Scientist: The target is a GK1464-like domain-containing protein from Priestia, possibly just one domain of it, and the binder is an antibody Fv.

Target sequence: MEYVKRETAISELTHHMDDILNKYNLQGVSVYEEEGEGNHYYLGYTVKKDDHVFMLNRPYIKDKDGKLAVEKQEWTVQGNEGETNGYTSLEDAFQKIDEIIH

Starting design: VH: QVQLVESGGGVVRPGRSLRLSCAASGFTFSDHDMNWVRQAPGKGLEWVAYIWRKGTLKYYRDSVKGRFTISRDDSKNTLYLQMNSLRTEDTAVYYCAREPPFISVFQITFGVLDVWGLGTTVTVSS VL: DIVMTQSPLSLSVTPGEPASISCRSSQSIQLGRRINYLDWYLQKPGHSPQLLIYLASERFSGVPDRFSGSGSGTEYTLKISRVEAEDVGVYYCMQNFQYPFTFGQGTKLEIK

A model of the two together, with the target as the first chain:
């Protein structure tokens, strides 16, 4: 596992926000951050597309110094109707979002 | 310096049309989604319509759908509300309202109305 | 449509005393564990509305720290720790969880 500072992990996410906004025709995008139970941590995006808001997040593990490593290379999609997981790419996650909207 | 100024209100009979304008200044208009909100005399606030910064996505409250059209002209920094087939229940002060920019690092701010105009009065009476 | 219900509809407060306004939604306006799509606006007499609180608890720029918001799910509260004369007006909650965006009925705050 490659551990990085929280700020580095967030910077990596923010680097792609403009591309994601345009590629997926979003009305808005922000960083999503959630502290989980124990040493679990979640980072990703909150997105607005059409009349829906979704959270897309990845699981991280936090070490004793507060550094983060990606635990699993997959995305979880959360919306009004609940959450689904196991999306191996952001593109697959957005395909699910488009399926929900339509 | 950030300012929204509405115009185009007036007194009209039912069934007539009006076009409201909202002039924006002091910020980059094209970076912001925009809304119209109205307030009937002595009543509360009522959201009316939304337009995406790119102009093609629009939402309306049911009571105005098919009669009102929200639009924007970014070259003129102006938001519009075309109101057709006006009814007495459309009588209100109409405010334009700005949403924050569409990208945020830490805060999600969808649908937040951070800047409001001065309002323009529409009276529909027979 | 999500119905927003405010309580009380009217408040009369002695200057320097606290005030509390409740807002209840007909369905949850919370996304995940942390994101609550509830704003608070103040309309002072003769003025346009102004944003006070967004995301249930975040103070907008320039809003005094005597204003605080809290809540989750379907229950939200605006508190004013010590009411001042300039706080007079009508307070509205609004959900921006889904279209159409909807306001509460308003709570009129007056000074005793």
């Amino acid at each position: 596992m490659e551990y990085v500072k929280r700020e580095t992990a967030i910077s990596e996410l923010t680097h792609h926000m403009d591309d994601i906004l345009n590629k997926y025709n979003l009305q808005g995008v922000s960083v999503y951050e959630e502290e989980g139970e124990g040493n679990h941590y979640y980072l990703g995006y909150t997105v607005k597309k059409d009349d829906h808001v979704f959270m897309l997040n990845r699981p991280y593990i936090k070490d004793k110094d507060g550094k983060l490593a990606v635990e699993k290379q997959e995305w979880t999609v959360q919306g009004n109707e609940g959450e689904t997981n196991g999306y191996t790419s952001l593109e697959d996650a957005f395909q699910k979002i488009d399926e929900i909207i339509h | 310096q950030v300012q929204l100024v509405e115009s185009g209100g007036g007194v009209v009979r039912p069934g007539r049309s009006l076009r409201l304008s909202c002039a924006a200044s002091g910020f980059t208009f094209s970076d912001h989604d925009m809304n119209w909100v109205r307030q009937a005399p002595g009543k509360g606030l009522e959201w009316v319509a939304y337009i995406w910064r790119k102009g093609t996505l629009k939402y309306y409250r049911d009571s105005v759908k098919g009669r009102f059209t929200i639009s924007r002209d970014d070259s003129k920094n102006t938001l519009y509300l075309q109101m057709n087939s006006l009814r007495t229940e459309d009588t209100a002060v109409y405010y334009c309202a700005r949403e924050p920019p569409f990208i945020s690092v830490f805060q999600i701010t969808f649908g937040v109305l951070d800047v409001w105009g001065l309002g323009t009065t529409v009276t529909v009476s027979s | 449509d999500i119905v927003m219900t405010q309580s009380p509809l009217s408040l009369s407060v002695t200057p320097g005393e606290p005030a509390s306004i409740s807002c209840r939604s007909s369905q949850s306006i919370q996304l995940g564990r942390r994101i609550n799509y509830l704003d608070w606006y103040l309309q002072k007499p003769g003025h346009s509305p102004q944003l006070l609180i967004y995301l249930a608890s975040e103070r907008f720029s320039g809003v005094p720290d005597r204003f605080s918001g809290s809540g989750s799910g379907t229950e939200y509260t605006l508190k004013i720790s010590r009411v001042e004369a300039e706080d007079v007006g009508v307070y509205y909650c609004m959900q921006n969880f889904q279209y159409p965006f909807t306001f509460g009925q308003g709570t009129k705050l007056e000074i005793k």

How does this design sit on the target?

Colleague: Heavy CDR-H3 runs along a target strand, making backbone hydrogen bonds with Val29 and Val31, while its side chains reach the target helix bearing Ile10, Thr14, Met17 and Leu21. Heavy CDR-H2 covers target Gln27 and the Asp50–Asp51 loop. The light chain lies against target Glu34, Asp51, Val53, Met55 and Asn80. Numbering is sequential along each chain, not by an antibody scheme. All structures and binding changes here are computational predictions, not experimental observations.

Scientist: What does heavy p.Ser104Leu do?

Colleague: The mutant scores below the starting design. Serine in CDR-H3 makes a backbone hydrogen bond with target Val29, whereas leucine loses it and only grazes target Met17, Val29 and Ser30. A bulky side chain probably makes it harder for the backbones to pair.

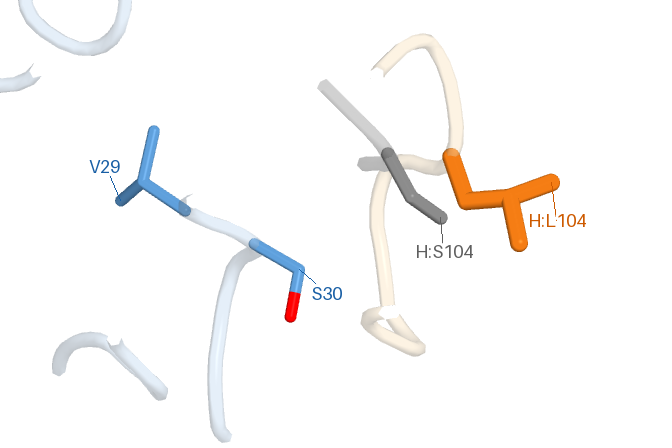
Heavy p.Ser104Leu beside target Val29 and Ser30, with the old side chain gray, the new one orange and target residues blue. In every panel, a dashed line is a polar contact in that particular model; some don't hold up in repeat predictions, and the text doesn't count them.

Scientist: And its neighbor, with heavy p.Val105Glu?

Colleague: That scores about level with the start, so valine stays. Its contact with target Thr14 and backbone bond with Val31 disappear, and glutamate finds no lasting partner. Light Arg34 also loses its bond to the target Glu33 backbone. The contacts don't explain why these losses cost so little.

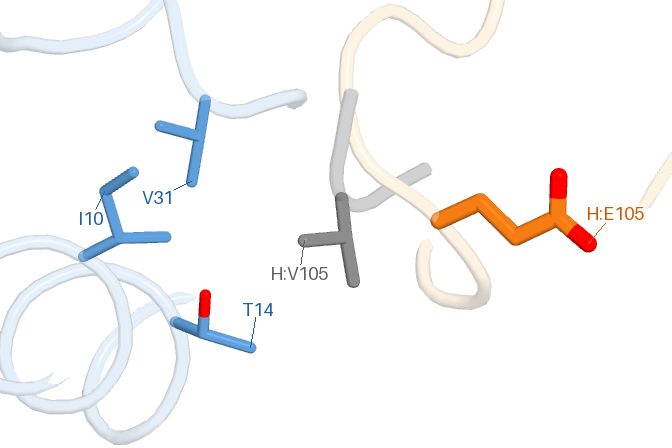
Heavy p.Val105Glu with target Ile10, Thr14 and Val31.

Scientist: What about heavy p.Tyr50Glu together with light p.Phe97Leu?

Colleague: The pair is computed to be strongly unfavorable. Beforehand, heavy Tyr50 in CDR-H2 brushes target Gln27 and Lys48, and light Phe97 in CDR-L3 rests on target Asn80. The mutant cannot be placed reliably on the target, so there are no new contacts to interpret, and neither mutation can be blamed alone.

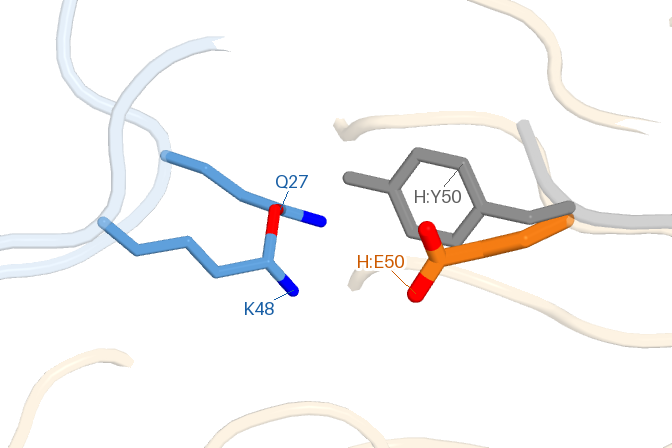
Heavy p.Tyr50Glu with target Gln27 and Lys48.

Scientist: How does heavy p.Phe102Pro with light p.Gln98Arg fare?

Colleague: It scores far above the start and becomes the working design. Proline keeps phenylalanine's contact with target Leu21 and backbone bond with Val29. Light Arg98 just reaches target Asn80, where glutamine has no stable contact, while heavy Arg53 loses its bonds to the target backbone at Leu26 and Gln27. These contacts don't account for the gain. Proline may stiffen CDR-H3 in a shape suited to the strand, but its effect cannot be separated from arginine's.

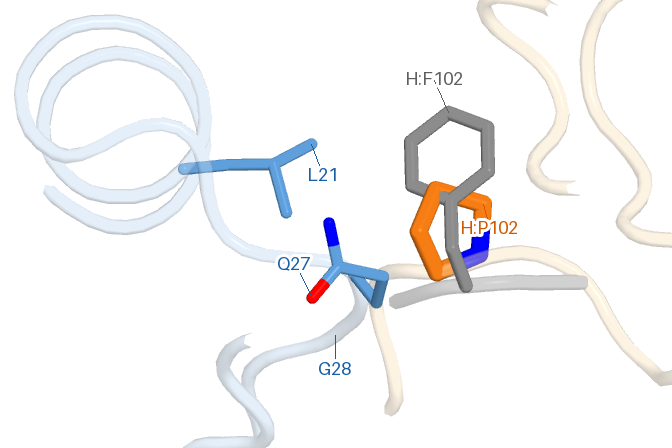
Heavy p.Phe102Pro with target Leu21, Gln27 and Gly28.

Scientist: On that background, what comes of light p.Tyr99Val?

Colleague: It is inferior by the score. Both side chains touch target Asp51 from CDR-L3, so the partner is unchanged. Short, branched valine may cover this part of the target less well than tyrosine does.

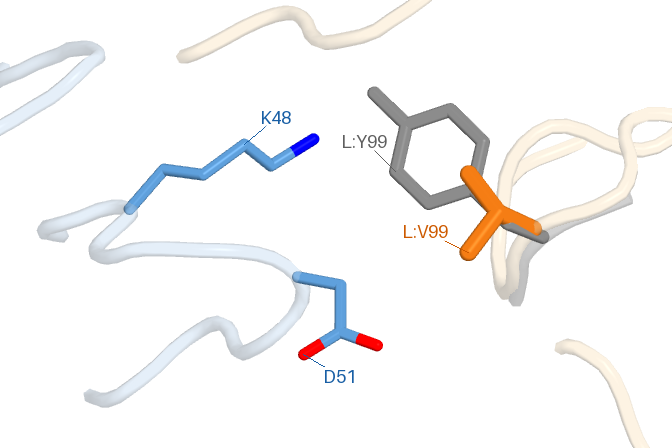
Light p.Tyr99Val with target Lys48 and Asp51.

Scientist: What happens with heavy p.Ser104Gly?

Colleague: The score is essentially unchanged, and serine stays. Glycine keeps the backbone bond with target Val29 and adds another with Val31. Nearby contacts shift too: heavy Arg53 regains the target Leu26 backbone, while heavy Ile108 leaves target Val47. Set beside leucine, this suggests that small size matters more here than the hydroxyl.

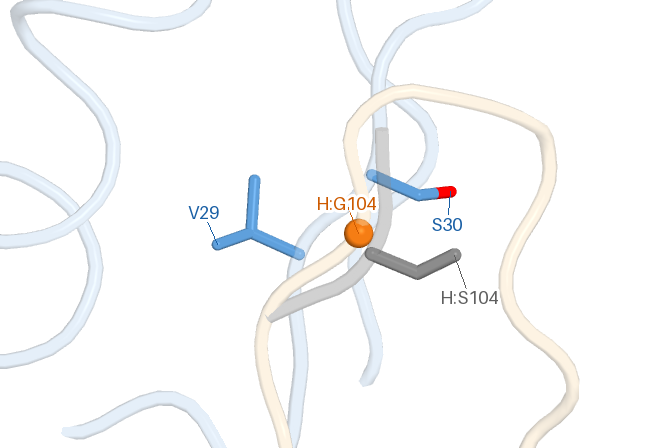
Heavy p.Ser104Gly with target Val29 and Ser30.

Scientist: And heavy p.Val105Gly combined with light p.Phe97Leu?

Colleague: The mutant scores on a par with the working design and is not carried forward. Glycine preserves valine's backbone bond with target Val31, which needs no side chain. Light Leu97 gives up the ring's contact with target Asn80 and merely skims Asp51. Both mutations seem tolerated, although opposing effects could be canceling.

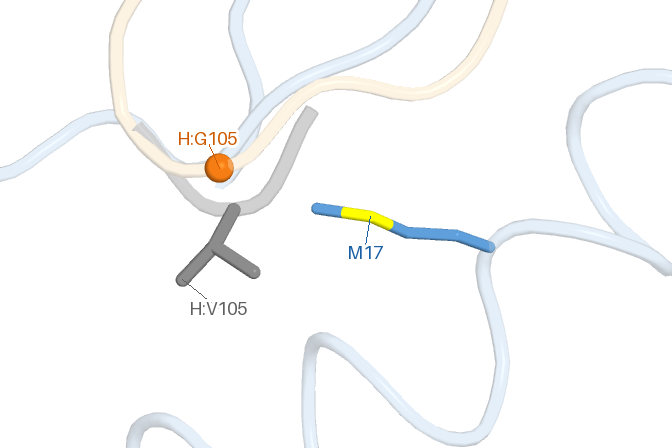
Heavy p.Val105Gly with target Met17.

Scientist: What about heavy p.Tyr59Asn with light p.Gly32Ser?

Colleague: Together they score far below the working design. Heavy Tyr59 lies against target Asp51 and hydrogen-bonds to its backbone, and the shorter asparagine does neither. In CDR-L1, serine loses glycine's faint contact with target Met55 and Gln78, and neighboring light Arg33 loses its salt bridge to target Glu34. Either site, or both, could be responsible.

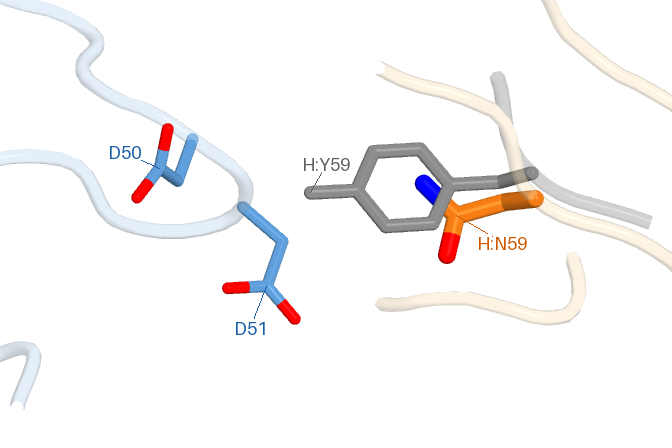
Heavy p.Tyr59Asn with target Asp50 and Asp51.

Scientist: How do heavy p.Pro102Asp and light p.Arg34His do together?

Colleague: They are far inferior by the score. Aspartate retains the backbone bond with target Val29 but moves from Leu21 to Gln27 and Gly28, and heavy Ile103 parts from target Asp18. Histidine loses arginine's bond to the target Glu33 backbone and only grazes Glu34. A carboxylate is plausibly a poor neighbor for nonpolar target Leu21, though the light chain mutation may share the cost.

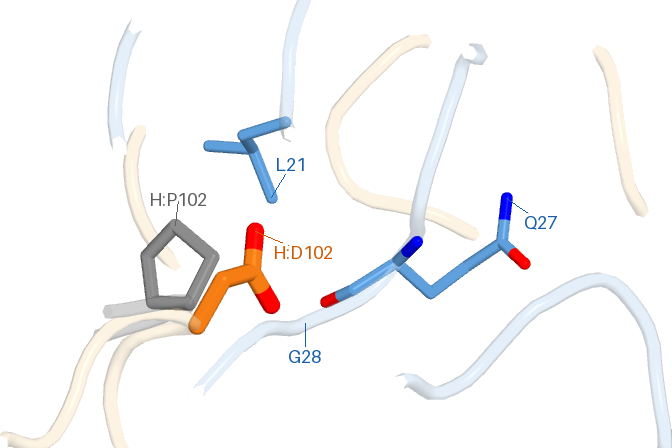
Heavy p.Pro102Asp with target Leu21, Gln27 and Gly28.

Scientist: What is the result for heavy p.Ile103Gln with light p.Phe97Leu?

Colleague: The pair is computed to be favorable, and both mutations join the working design. Glutamine lies along target Met17, Asp18 and Leu21 as isoleucine does, and adds a hydrogen bond to Asp18. Light Leu97 settles against target Val53 in place of Asn80. Heavy Arg53 regains its bonds to the target backbone at Leu26 and Gln27, while heavy Ile108 loses target Ser30 and Val47. An amide seems to suit this partly polar helix face, but no mutant isolates its contribution.

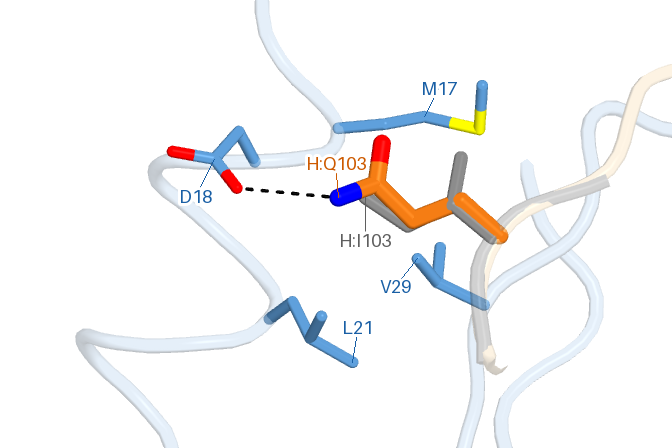
Heavy p.Ile103Gln with target Met17, Asp18, Leu21 and Val29.

Scientist: And heavy p.Tyr59Arg alongside light p.Arg34Asn?

Colleague: That scores below the new working design. Heavy Arg59 forms a salt bridge with target Asp51, but lacks tyrosine's bond to that residue's backbone and its contact with Asp50. Light Asn34 loses arginine's marginal touch on target Glu34, and heavy Gln103 slips off target Met17. The new charge pair apparently fails to make up for the combined losses.

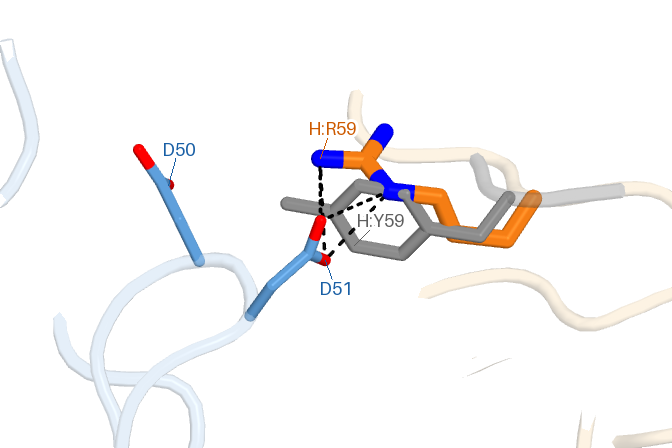
Heavy p.Tyr59Arg with target Asp50 and Asp51.

Scientist: What does heavy p.Phe110Val do?

Colleague: It is computed to be unfavorable. This CDR-H3 phenylalanine spreads across the target's strands, touching Gly28, Val29, Thr46, Val47, Lys48 and Val53. Valine reaches only Lys48, and heavy Ser104 also loses its bonds to target Ser30. Despite some new contacts elsewhere in the loop, valine is probably too small to replace the ring.

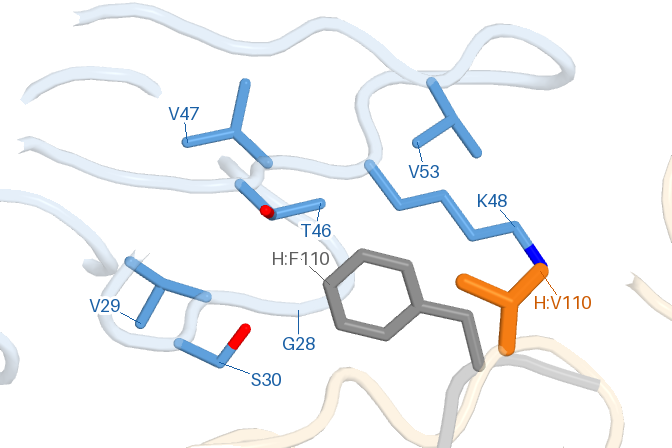
Heavy p.Phe110Val with target Gly28, Val29, Ser30, Thr46, Val47, Lys48 and Val53.

Scientist: How about heavy p.Gln103Leu with heavy p.Ser104Leu?

Colleague: By the score, that mutant is inferior. Heavy Leu103 keeps the helix contacts but cannot make glutamine's hydrogen bond to target Asp18. Heavy Leu104 holds the backbone bond with target Val29 but loses serine's bonds to Ser30 and Val31, and heavy Phe106 unpairs from target Val31. This fits crowding at heavy position 104, though both mutations may contribute.

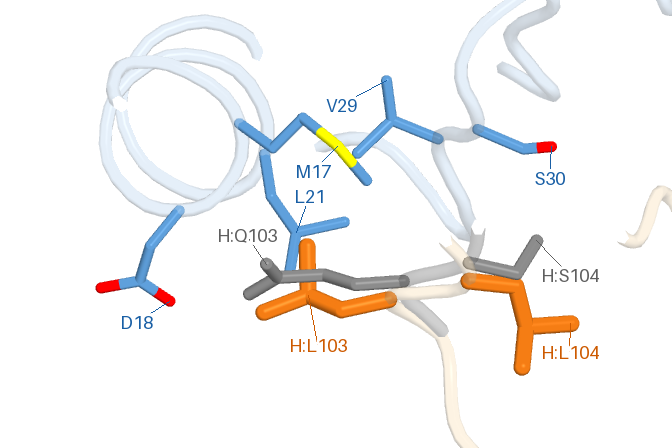
Heavy p.Gln103Leu and p.Ser104Leu with target Met17, Asp18, Leu21, Val29 and Ser30.

Scientist: What comes of light p.Tyr37Phe?

Colleague: It is superior by the score and enters the working design. Either ring sits against target Val53 from CDR-L1, so the contacts show no cause. One possibility is that removing the hydroxyl avoids partly burying a polar group beside a nonpolar side chain.

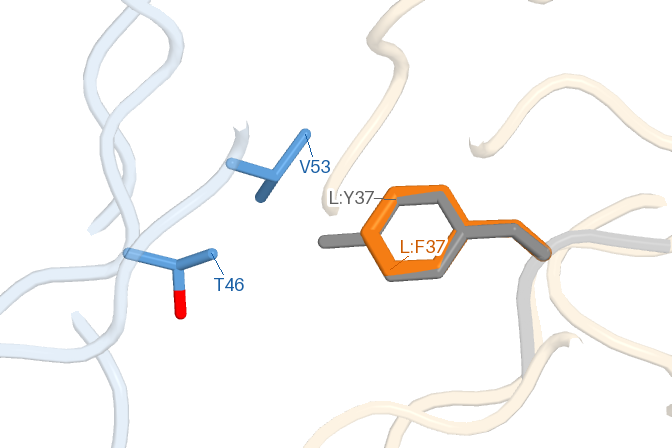
Light p.Tyr37Phe with target Thr46 and Val53.

Scientist: And heavy p.Ser104Asp with heavy p.Phe110Leu?

Colleague: This mutant scores far below the working design. Aspartate keeps only the backbone bond with target Val29, losing Ser30 and Val31, and heavy Phe106 comes away from target Val31. Leucine covers just target Gly28 and Lys48 out of phenylalanine's broad patch. Disturbed strand pairing and thinner packing probably add up, in unknown shares.

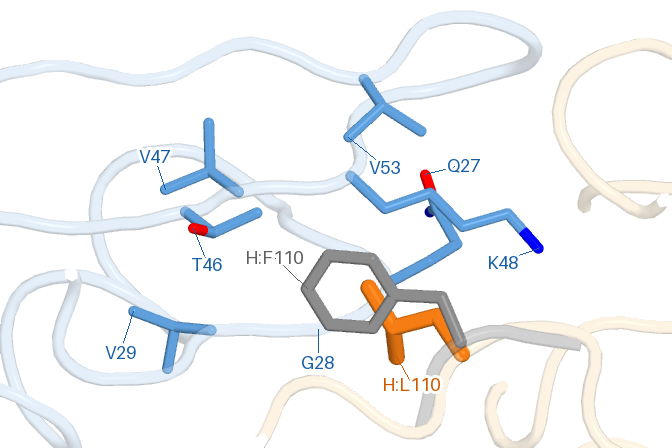
Heavy p.Phe110Leu with target Gln27, Gly28, Val29, Thr46, Val47, Lys48 and Val53.

Scientist: How does light p.Tyr99Phe fare?

Colleague: The mutation is computed to be unfavorable. Tyrosine touches target Lys48 and Asp51 and hydrogen-bonds to Lys48. Phenylalanine stays on Asp51 and bonds to it through its own backbone, but loses Lys48. Although light Leu97 picks up a backbone bond to that lysine, the hydroxyl appears useful here, which also fits the result with valine.

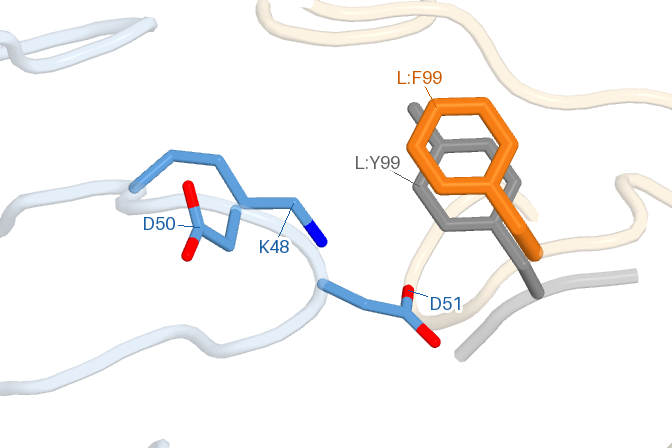
Light p.Tyr99Phe with target Lys48, Asp50 and Asp51.

Scientist: What about light p.Leu97Val?

Colleague: It is about neutral by the score, so leucine stays. Leucine rests on target Val53, while the shorter valine only skims Val53 and Asp51. Heavy Phe110 also loses target Val53, and light Tyr99 gains a backbone bond to target Asp51. Close packing at light position 97 seems to matter little.

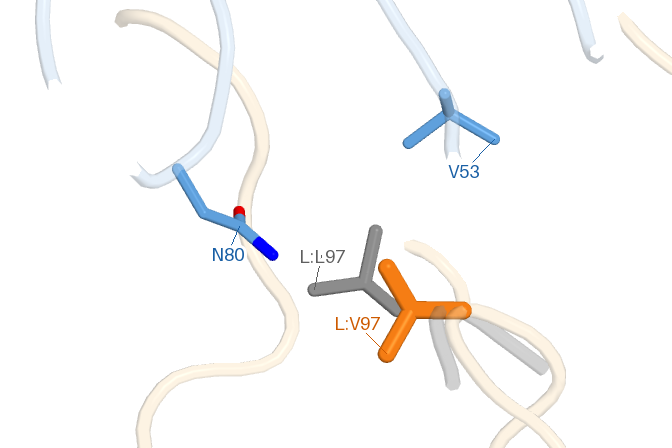
Light p.Leu97Val with target Val53 and Asn80.

Scientist: Which design ranks highest overall?

Colleague: The one carrying heavy p.Phe102Pro and p.Ile103Gln with light p.Tyr37Phe, p.Phe97Leu and p.Gln98Arg. It scores far above the start, and its interface is predicted with confidence.

Its sequence: VH: QVQLVESGGGVVRPGRSLRLSCAASGFTFSDHDMNWVRQAPGKGLEWVAYIWRKGTLKYYRDSVKGRFTISRDDSKNTLYLQMNSLRTEDTAVYYCAREPPPQSVFQITFGVLDVWGLGTTVTVSS VL: DIVMTQSPLSLSVTPGEPASISCRSSQSIQLGRRINFLDWYLQKPGHSPQLLIYLASERFSGVPDRFSGSGSGTEYTLKISRVEAEDVGVYYCMQNLRYPFTFGQGTKLEIK

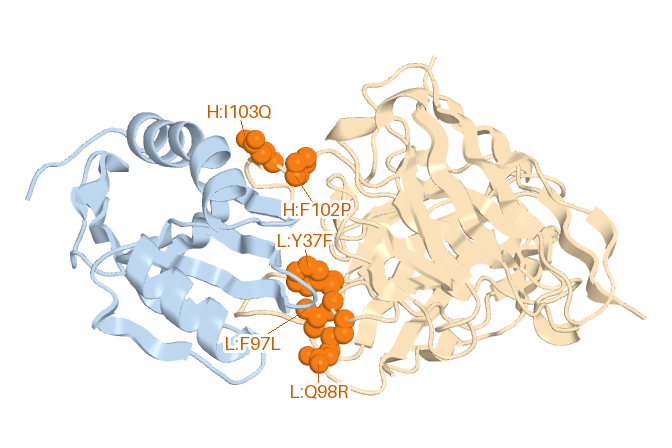
The whole final complex, with the target pale blue, the binder pale orange and side chains that differ from the start as orange spheres.

Scientist: So what does this target want from a binder?

Colleague: The predictions favor a heavy CDR-H3 that pairs its backbone with the target strand from Val29 to Val31, with a small residue, serine or glycine, at heavy position 104 and a broad phenylalanine at heavy 110. Toward the helix, they favor heavy Pro102 against target Leu21 and heavy Gln103 bonding to target Asp18, although each gain comes paired with a light chain mutation.

Around target Lys48, Asp50 and Asp51, they favor tyrosines that both pack and hydrogen-bond, at heavy 59 and light 99. Beside target Val53, they prefer a ring without the hydroxyl at light 37. Heavy 105 and light 97 appear more forgiving.

For predicted binding, avoid bulk at heavy 104, smaller aliphatic residues at heavy 110 and loss of the hydroxyl at light 99. On the less direct evidence of paired mutations, be wary of acidic residues at heavy 50, 102 and 104, and of replacing heavy Tyr59, light Gly32 or light Arg34.